Designing a minibinder for an SMI1/KNR4 family protein

The target is an SMI1/KNR4 family protein from Sporosarcina, or possibly one domain of it: MKHTLKDSSFEFSETEVIYEVLNIGELEDGLFEIEFELTFSFGFLKYSHPFIWINEDIDTLVEQLKKMDEENEGTLSVLSPGVSFAYSKYPHDENVYEFTVFMDTGYINSYMGTESKFGITVVASFDDIERWILSFIK

The starting binder has 87 residues: SAARKQYIIAIVIGNAVYQLSKLIGKGPPEGLKERGREKLESEEFKDIVRKLVEIAAELLGLSEEEKEQLAEDIEESAKEYVENELQ

Predicted complex (target, then binder):
């Protein structure tokens, strides 16, 4: 099942970030490996790449969501490399954020990192962002 | 469990070494090993280590002594990467 976070900055936006869990495997008691595909969609242009997390990456991310209520801007990080997040709260709407998901170009293409990365920014409510992230564990 | 802790620590160390490789990649293709030795001592890498250790410490409930040990383990693995994997 695909899980979509849509941009709501304007009514006809085709911008969205999507993930789909491809496989879940138990590594040992209480430790799971989660293979998922992350897609950036800009209408006609789409880019997808698979990533592998453990359940603790998700738990870390869920805990970091609490920062978004406490600070007007920041980053969310997980244990594993390759995917990261940034947020910036709208000045006049306490429940709306510019939320950016990054793919690390060096991680995708090579063994040598670069400062190059690319991301997709969506405007979304905290509730939509939280629901999107929590769909990893529902 | 001890095995779960070790898996998480291994992921954190791997991420830190990967972030070091980004710092090394900011230069010409020559002299990667020498630049790697320089970046091991850089404030940018020290900041990366501190941030990753803090995340791991919060998740695993690490003591201050365990945090220091993790930082040392990261630096040792990063040094091995520089000396063994770079030209």
């Amino acid at each position: 099942m695909k899980h979509t976070l849509k941009d709501s900055s304007f009514e006809f936006s085709e911008t969205e970030v999507i993930y789909e869990v491809l496989n879940i495997g138990e590594l040992e008691d209480g430790l799971f490996e989660i293979e998922f595909e992350l897609t950036f969609s800009f209408g006609f242009l789409k880019y997808s790449h698979p990533f592998i997390w453990i359940n603790e990456d998700i738990d870390t991310l869920v805990e970091q969501l609490k920062k978004m209520d406490e600070e007007n801007e920041g980053t969310l990080s997980v244990l594993s490399p390759g995917v990261s997040f940034a947020y910036s709260k709208y000045p006049h709407d306490e429940n709306v954020y510019e939320f950016t998901v990054f793919m690390d170009t060096g991680y995708i293409n090579s063994y040598m990192g670069t400062e190059s990365k690319f991301g997709i920014t969506v405007v979304a409510s905290f509730d939509d962002i939280e629901r999107w992230i929590l769909s990893f564990i529902k | 469990s001890a095995a779960r802790k070790q898996y998480i620590i291994a992921i954190v160390i791997g991420n830190a070494v990967y972030q070091l490789s980004k710092l090394i990649g900011k230069g010409p293709p020559e002299g990667l090993k020498e630049r790697g030795r320089e970046k091991l001592e850089s404030e940018e890498f020290k900041d990366i280590v501190r941030k990753l250790v803090e995340i791991a410490a919060e998740l695993l409930g690490l003591s201050e002594e365990e945090k220091e040990q993790l930082a040392e383990d990261i630096e040792e693995s990063a040094k091995e990467y520089v000396e063994n994997e770079l030209q």

The target's site spans helices, strands and loops, mixing acidic residues (E28, E56, D104, E115) with hydrophobic ones (L31, I54, L79, P81, M112). All structures and outcomes here are computed, not measured. Edits are always in the binder, and the residues they contact are the target's.

1. Problem: The start has no reliable pose, so its contacts are unknown. What's the predicted binding verdict on I11A/K26Q/L59I/Y81F? Solution: Unfavorable, with weaker binding expected. This design also lacks a dependable pose, so contacts cannot explain the loss.

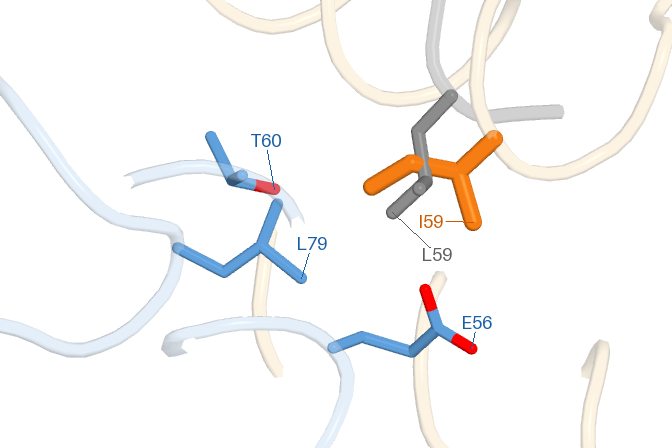
L59I is shown near target E56, T60 and L79, with the old side chain gray, the new one orange and target residues blue. Throughout, dashed lines are the polar contacts of just the one model drawn; only those that persist from model to model count as bonds in the text.

2. Problem: Again from the start, would A3G/I8R/S21G/Y81F be a gain or a loss for binding? Solution: A predicted loss. No clear pose emerges, though two new glycines could loosen the binder's first helix.

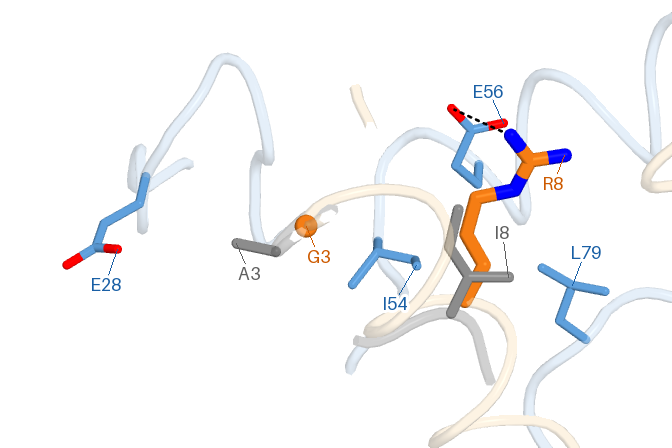
I8R/A3G is shown near target E28, I54 and E56.

3. Problem: How does binding shift, if at all, with R4K/I8F/Y18I/E58N? Solution: It is predicted to shift downward, with no trustworthy pose to say why. The start remains the best design so far.

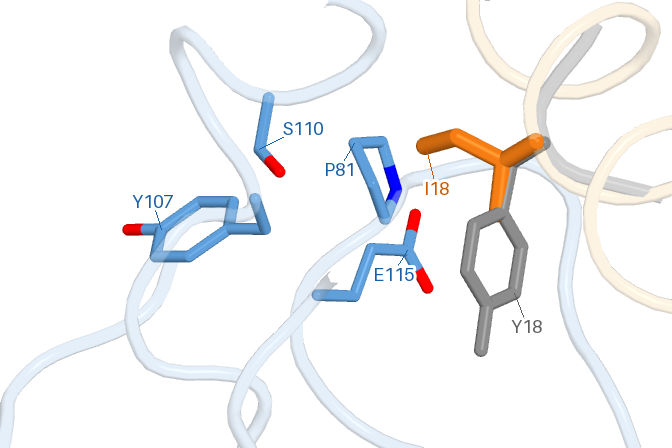
Y18I is shown near target P81 and Y107, with the old binder laid onto the new pose.

4. Problem: Would I11V/I55L/L59T/L60M, in the first and third helices, make the binder better? Solution: Probably, yes, by a large predicted margin. A pose emerges: V11 sits against target L79 and S80, and L55 against T60 and S77 through L79. T59 meets E56 and L79 and hydrogen-bonds to T60, while binder M60 has no lasting contact. Burying target L79 beside a hydrogen bond plausibly anchors the binder, though no edit is isolated. All four carry forward.

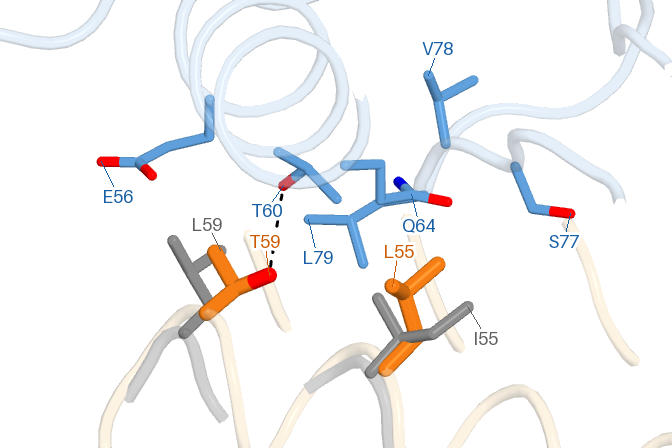
I55L/L59T is shown near target T60, V78 and L79.

5. Problem: In the best design so far, R4 forms a salt bridge with target E56, Y18 hydrogen-bonds to D104 and the Y107 backbone, L32 meets M112, and A56 grazes L79. Does R4Y/Y18E/L32I/A56S hurt binding? Solution: Yes, it hurts predicted binding. Y4 hydrogen-bonds to E56, but E18 loses both of the tyrosine's bonds, a likely cost.

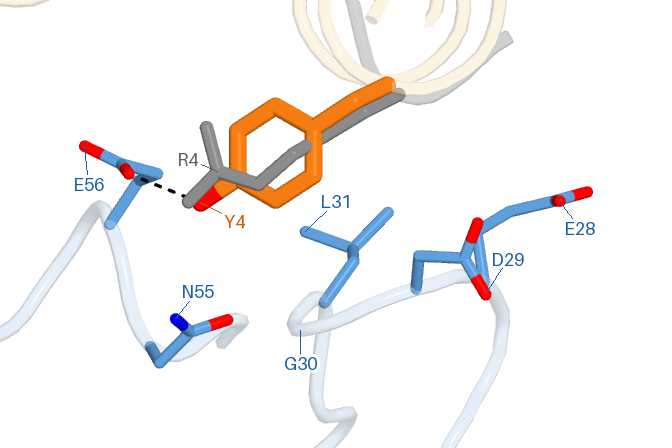
R4Y is shown near target G30, L31 and E56.

6. Problem: Binder A3 grazes target E28, N15 hydrogen-bonds to the L79 backbone, K22 pairs with D104, and L32 meets M112. Would A3V/N15S/K22V/L32Q help or hurt the interaction? Solution: Hurt, and badly, in the prediction. S15 keeps the backbone bond, but V22 cannot form the salt bridge and Q32 only brushes M112. Those two losses may explain the drop.

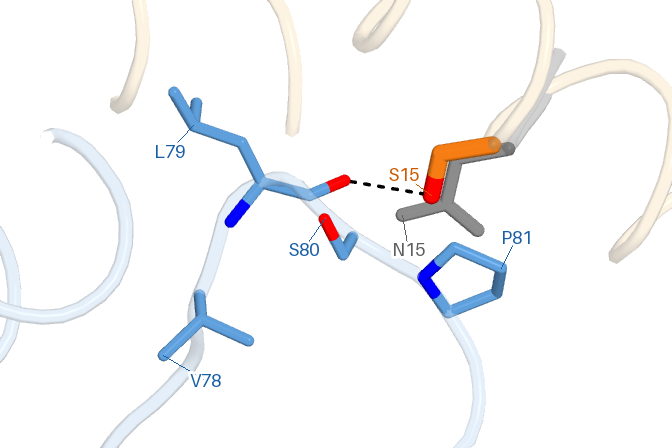
N15S is shown near target L79, S80 and P81.

7. Problem: Binder R4, N15 and Y18 make polar bonds to target E56, L79 and D104, respectively, and A56 grazes L79. What's the verdict on R4A/N15D/Y18R/A56V? Solution: Unfavorable, with far weaker predicted binding. The pose becomes uncertain, perhaps because three polar anchors change at once.

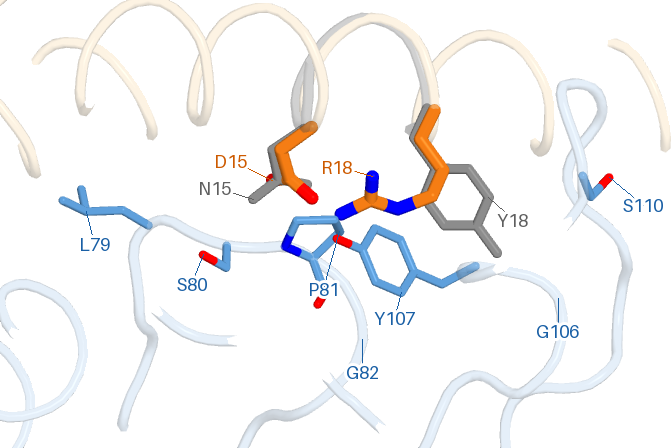
Y18R/N15D is laid onto the earlier pose near target L79, P81 and Y107.

8. Problem: Binder I8 touches target L31 and E56, while S21 meets M112 and hydrogen-bonds to the G113 backbone. E58 and L86 skim K67 and M112, respectively. Would I8L/S21E/E58Q/L86M be a gain or a loss? Solution: A predicted loss. L8 keeps its partners, but E21 and M86 hold none. Glutamate probably cannot replace serine's small hydroxyl against the target backbone.

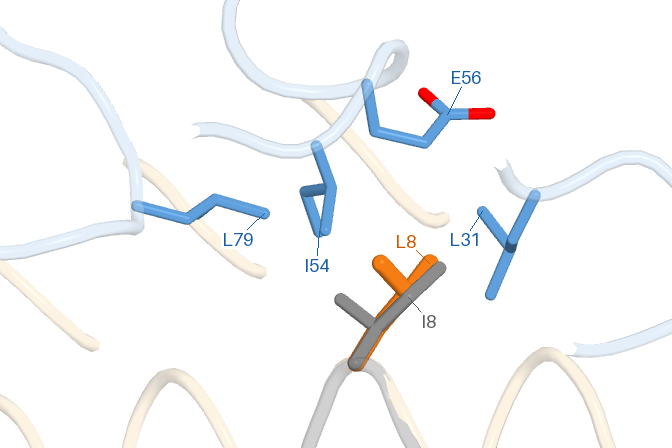
I8L is shown near target L31, I54 and E56.

9. Problem: Binder R4 and I8 touch target L31 and E56, L55 lies along S77 through L79, and A56 grazes L79. How does binding shift with R4F/I8V/L55Y/A56Q? Solution: Predicted binding shifts sharply downward. No reliable pose remains, possibly because the larger Y55 and Q56 crowd target L79.

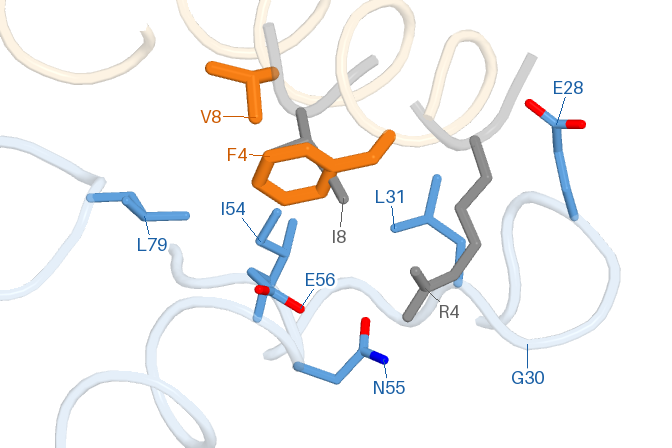
R4F/I8V is shown near target L31, I54 and E56.

10. Problem: Binder A3 skims target E28, R4 pairs with E56, S21 bonds to G113, and I24 brushes M112. Would A3E/R4F/S21F/I24Y make the binder better? Solution: Probably not; its predicted binding is far worse. It cannot be placed confidently, but adding an acid and removing a positive charge near target E28 and E56 may contribute.

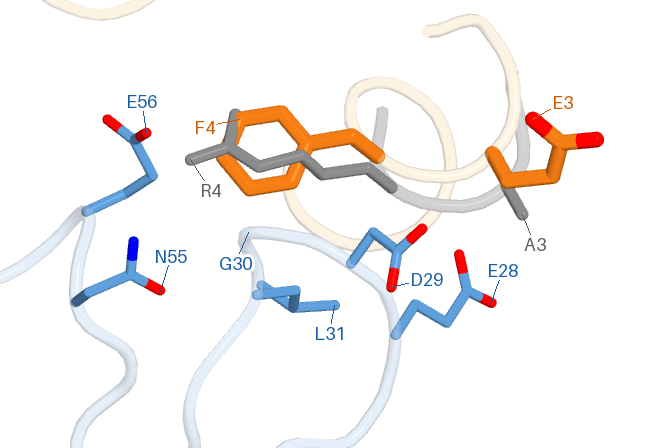
R4F/A3E is shown near target E28, L31 and E56.

11. Problem: Binder R4 pairs with target E56 and T59 hydrogen-bonds to T60, while A3 and L86 make only glancing contacts. Does A3N/R4K/T59L/L86I hurt binding? Solution: Yes, it hurts predicted binding greatly. K4 preserves the salt bridge and L59 still meets E56 and L79. Leucine has no hydroxyl to offer target T60, however, making that lost bond a plausible cause.

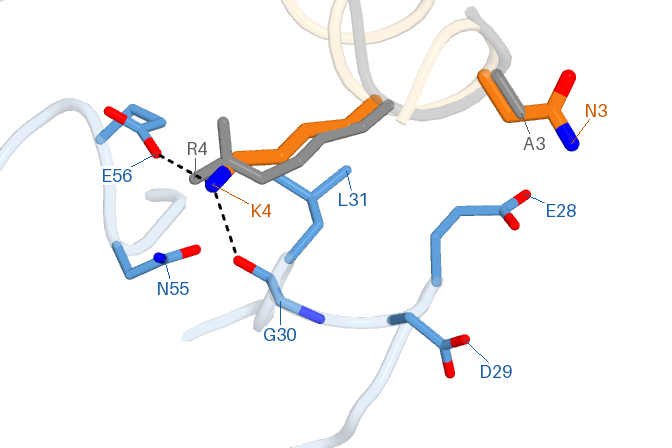
R4K/A3N is shown near target E28, G30 and E56.

12. Problem: Binder Y18 bonds to target D104 and Y107, and T59 to T60. G25 skims M112 and G113, and E58 skims K67. Would Y18M/G25F/E58A/T59E help or hurt? Solution: Hurt, with a large computed drop. F25 rests against M112, but M18 and E59 lose the hydrogen bonds. E59 also sits near target E56 and D59, where like charges probably repel.

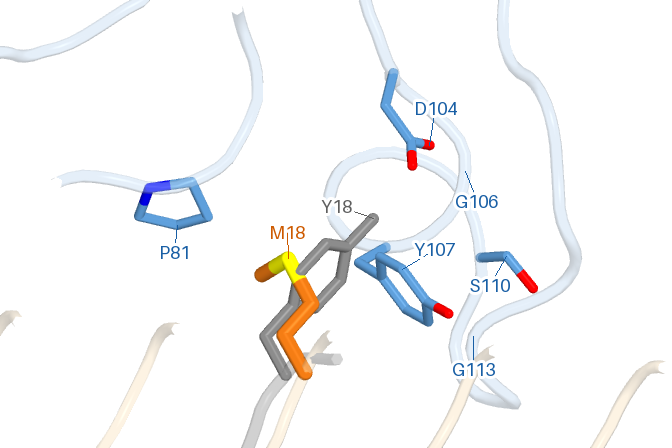
Y18M is shown near target P81, D104 and Y107.

13. Problem: Binder V12 touches target L79, A56 grazes it, K22 pairs with D104, and Y81 bonds to the Y111 backbone. What's the verdict on V12A/K22A/A56N/Y81S? Solution: Unfavorable, with much weaker binding expected. There is no dependable pose; shortening three contacting side chains presumably removes too much support.

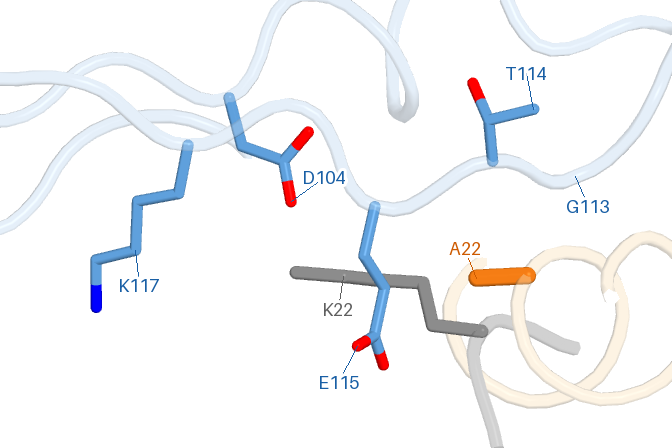
K22A is shown near target D104, G113 and E115.

14. Problem: Binder R4 pairs with target E56, Y7 meets L27 and L31, L55 covers S77 through L79, and E58 skims K67. Would R4I/Y7W/L55F/E58S be a gain or a loss? Solution: A large predicted loss. The placement becomes unreliable, so contacts give no explanation, although the bulkier W7 and F55 may fit poorly.

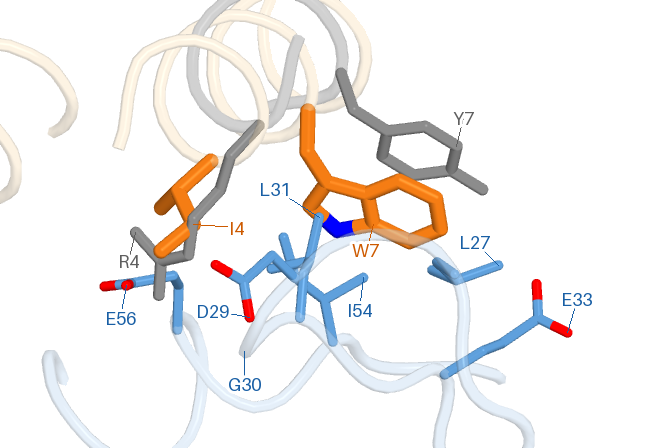
Y7W/R4I is laid onto the earlier pose near target L27, L31 and E56.

15. Problem: Binder R4 pairs with target E56, K26 touches E115, E58 skims K67, and T59 bonds to T60. How does binding shift with R4Q/K26R/E58S/T59V? Solution: Modelled binding shifts downward. R26 gains a salt bridge to E115, but Q4 leaves E56 for the D29 and G30 backbone, and V59 touches T60 without bonding. These losses seem to outweigh the new bridge.

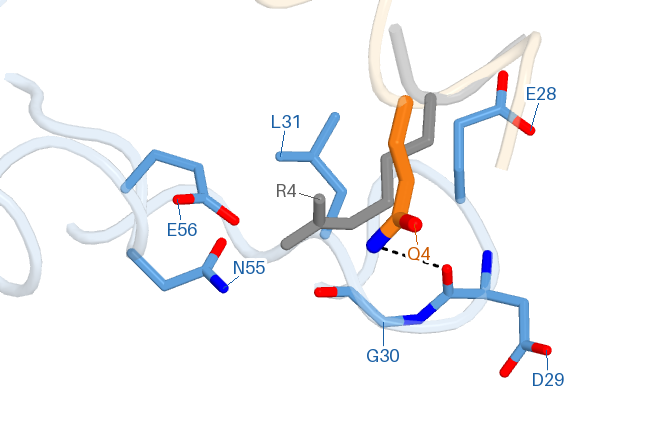
R4Q is shown near target D29, G30 and E56.

16. Problem: Binder Y7 meets target L27 and L31, Y18 bonds to D104 and Y107, Q19 brushes P81, and K26 touches E115. Would Y7L/Y18I/Q19H/K26L make the binder better? Solution: Probably not; it looks worse in the prediction. L7 and L26 keep their partners. I18 still touches P81 and Y107 but makes no hydrogen bonds, again suggesting that the tyrosine's hydroxyl matters.

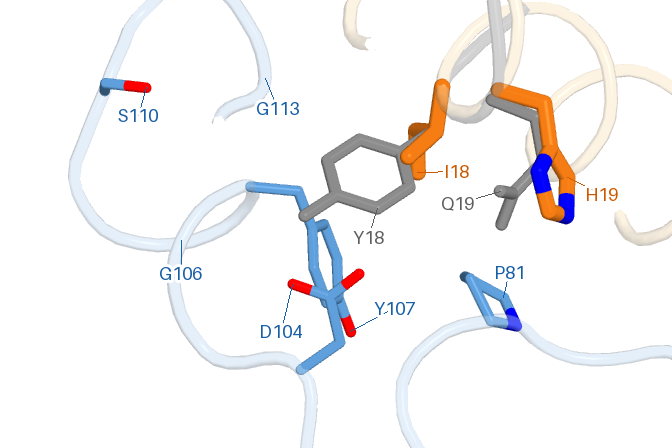
Y18I/Q19H is shown near target P81, D104 and Y107.

17. Problem: Binder A3 grazes target E28, R4 pairs with E56, Y7 meets L27 and L31, and T59 bonds to T60. Does A3S/R4L/Y7R/T59V hurt binding? Solution: Yes, predicted binding suffers heavily. S3 hydrogen-bonds to E28 and R7 forms a salt bridge with it, but these apparently cannot replace the lost bonds to target E56 and T60.

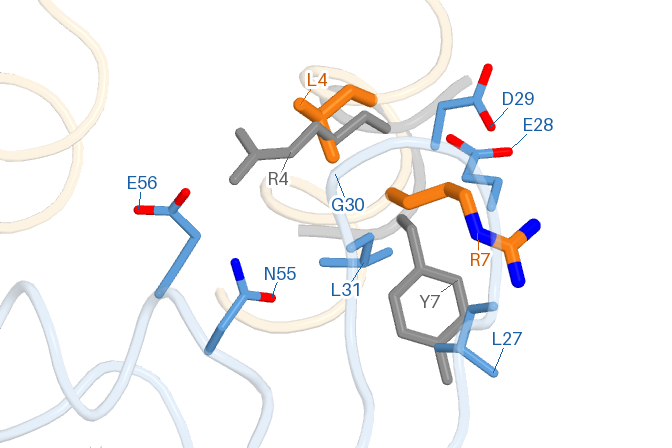
R4L/Y7R is shown near target E28, L31 and E56.

18. Problem: Binder A3 grazes target E28, R4 pairs with E56, I8 touches L31 and E56, and I9 has no lasting contact. Would A3R/R4Y/I8V/I9D help or hurt? Solution: Help, according to the prediction. R3 forms a salt bridge with E28, while Y4 lies against G30 and L31 and hydrogen-bonds to N55 and E56. V8 meets I54 and E56, and D9 has no steady partner. Engaging both target acids may be the advantage, but R4Y and I8V also appear in losing designs, so the credit belongs to the set. All four carry forward.

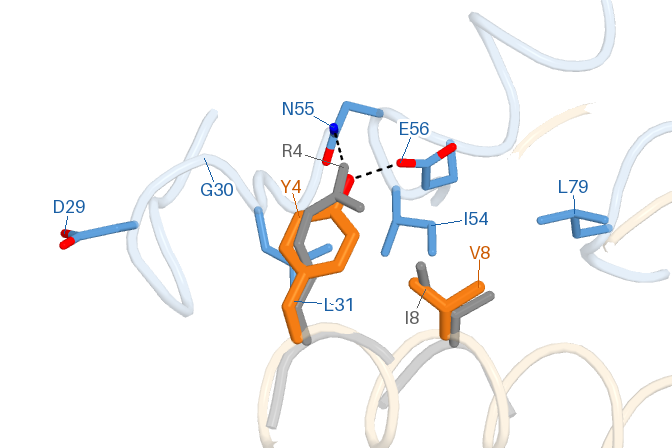
R4Y/I8V is shown near target I54, N55 and E56.

19. Problem: Binder Y7 now meets target E28 and L31, V12 and L55 touch L79, and A56 grazes it. What's the verdict on Y7W/V12E/L55F/A56E? Solution: Unfavorable, with far weaker predicted binding. No convincing pose survives. Two acids beside hydrophobic target L79 are a likely liability, as is the added bulk.

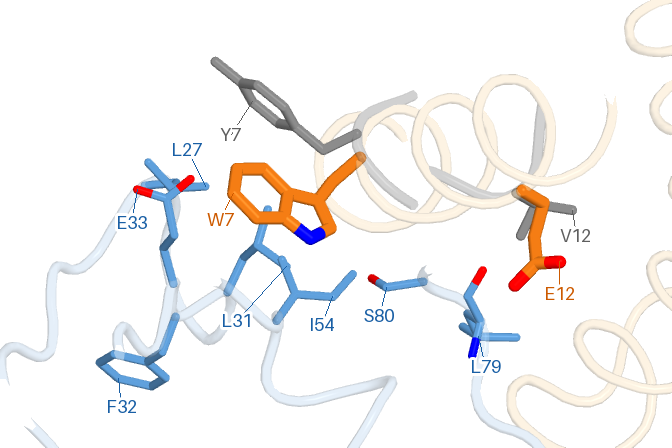
Y7W/V12E is laid onto the earlier pose near target L31, I54 and L79.

The best design overall is design 18, which carries A3R/R4Y/I8V/I9D/I11V/I55L/L59T/L60M, has a confidently modelled interface and is predicted to bind far better than the start: SARYKQYVDAVVIGNAVYQLSKLIGKGPPEGLKERGREKLESEEFKDIVRKLVELAAETMGLSEEEKEQLAEDIEESAKEYVENELQ

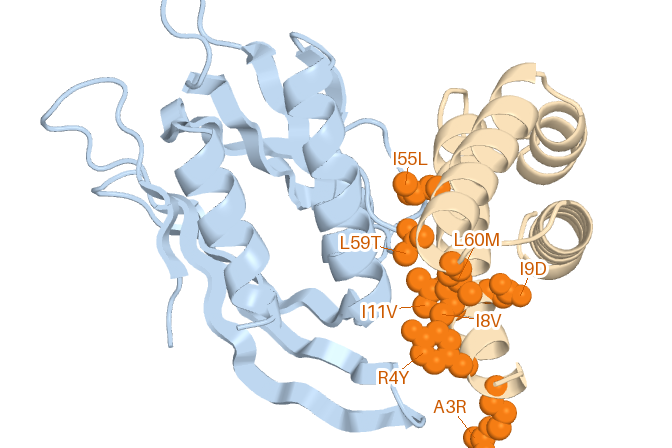
The final complex shows the target in pale blue and the binder in pale orange, with side chains that differ from the start as orange spheres.

What does this target want? Every design changes four residues, so lessons about single positions are inferences. The predictions favor modest aliphatic side chains around target L79, supplied by binder V11, V12 and L55. Beside them, N15 hydrogen-bonds to the L79 backbone and T59 offers a hydroxyl to T60.

Around that center, the predictions favor polar partners for the target's acids. At one end, binder R3 pairs with E28 and Y4 bonds to N55 and E56. At the other, binder Y18 provides a ring for P81 and a hydroxyl for D104, K22 and K26 pair with D104 and E115, and small S21 bonds to the G113 backbone.

The predictions disfavor binders with aromatic rings at position 55, anything larger than alanine at 56, acids at 3, 12, 15, 18, 21 or 59, or replacements that give up the polar bonds of Y18, K22 and T59.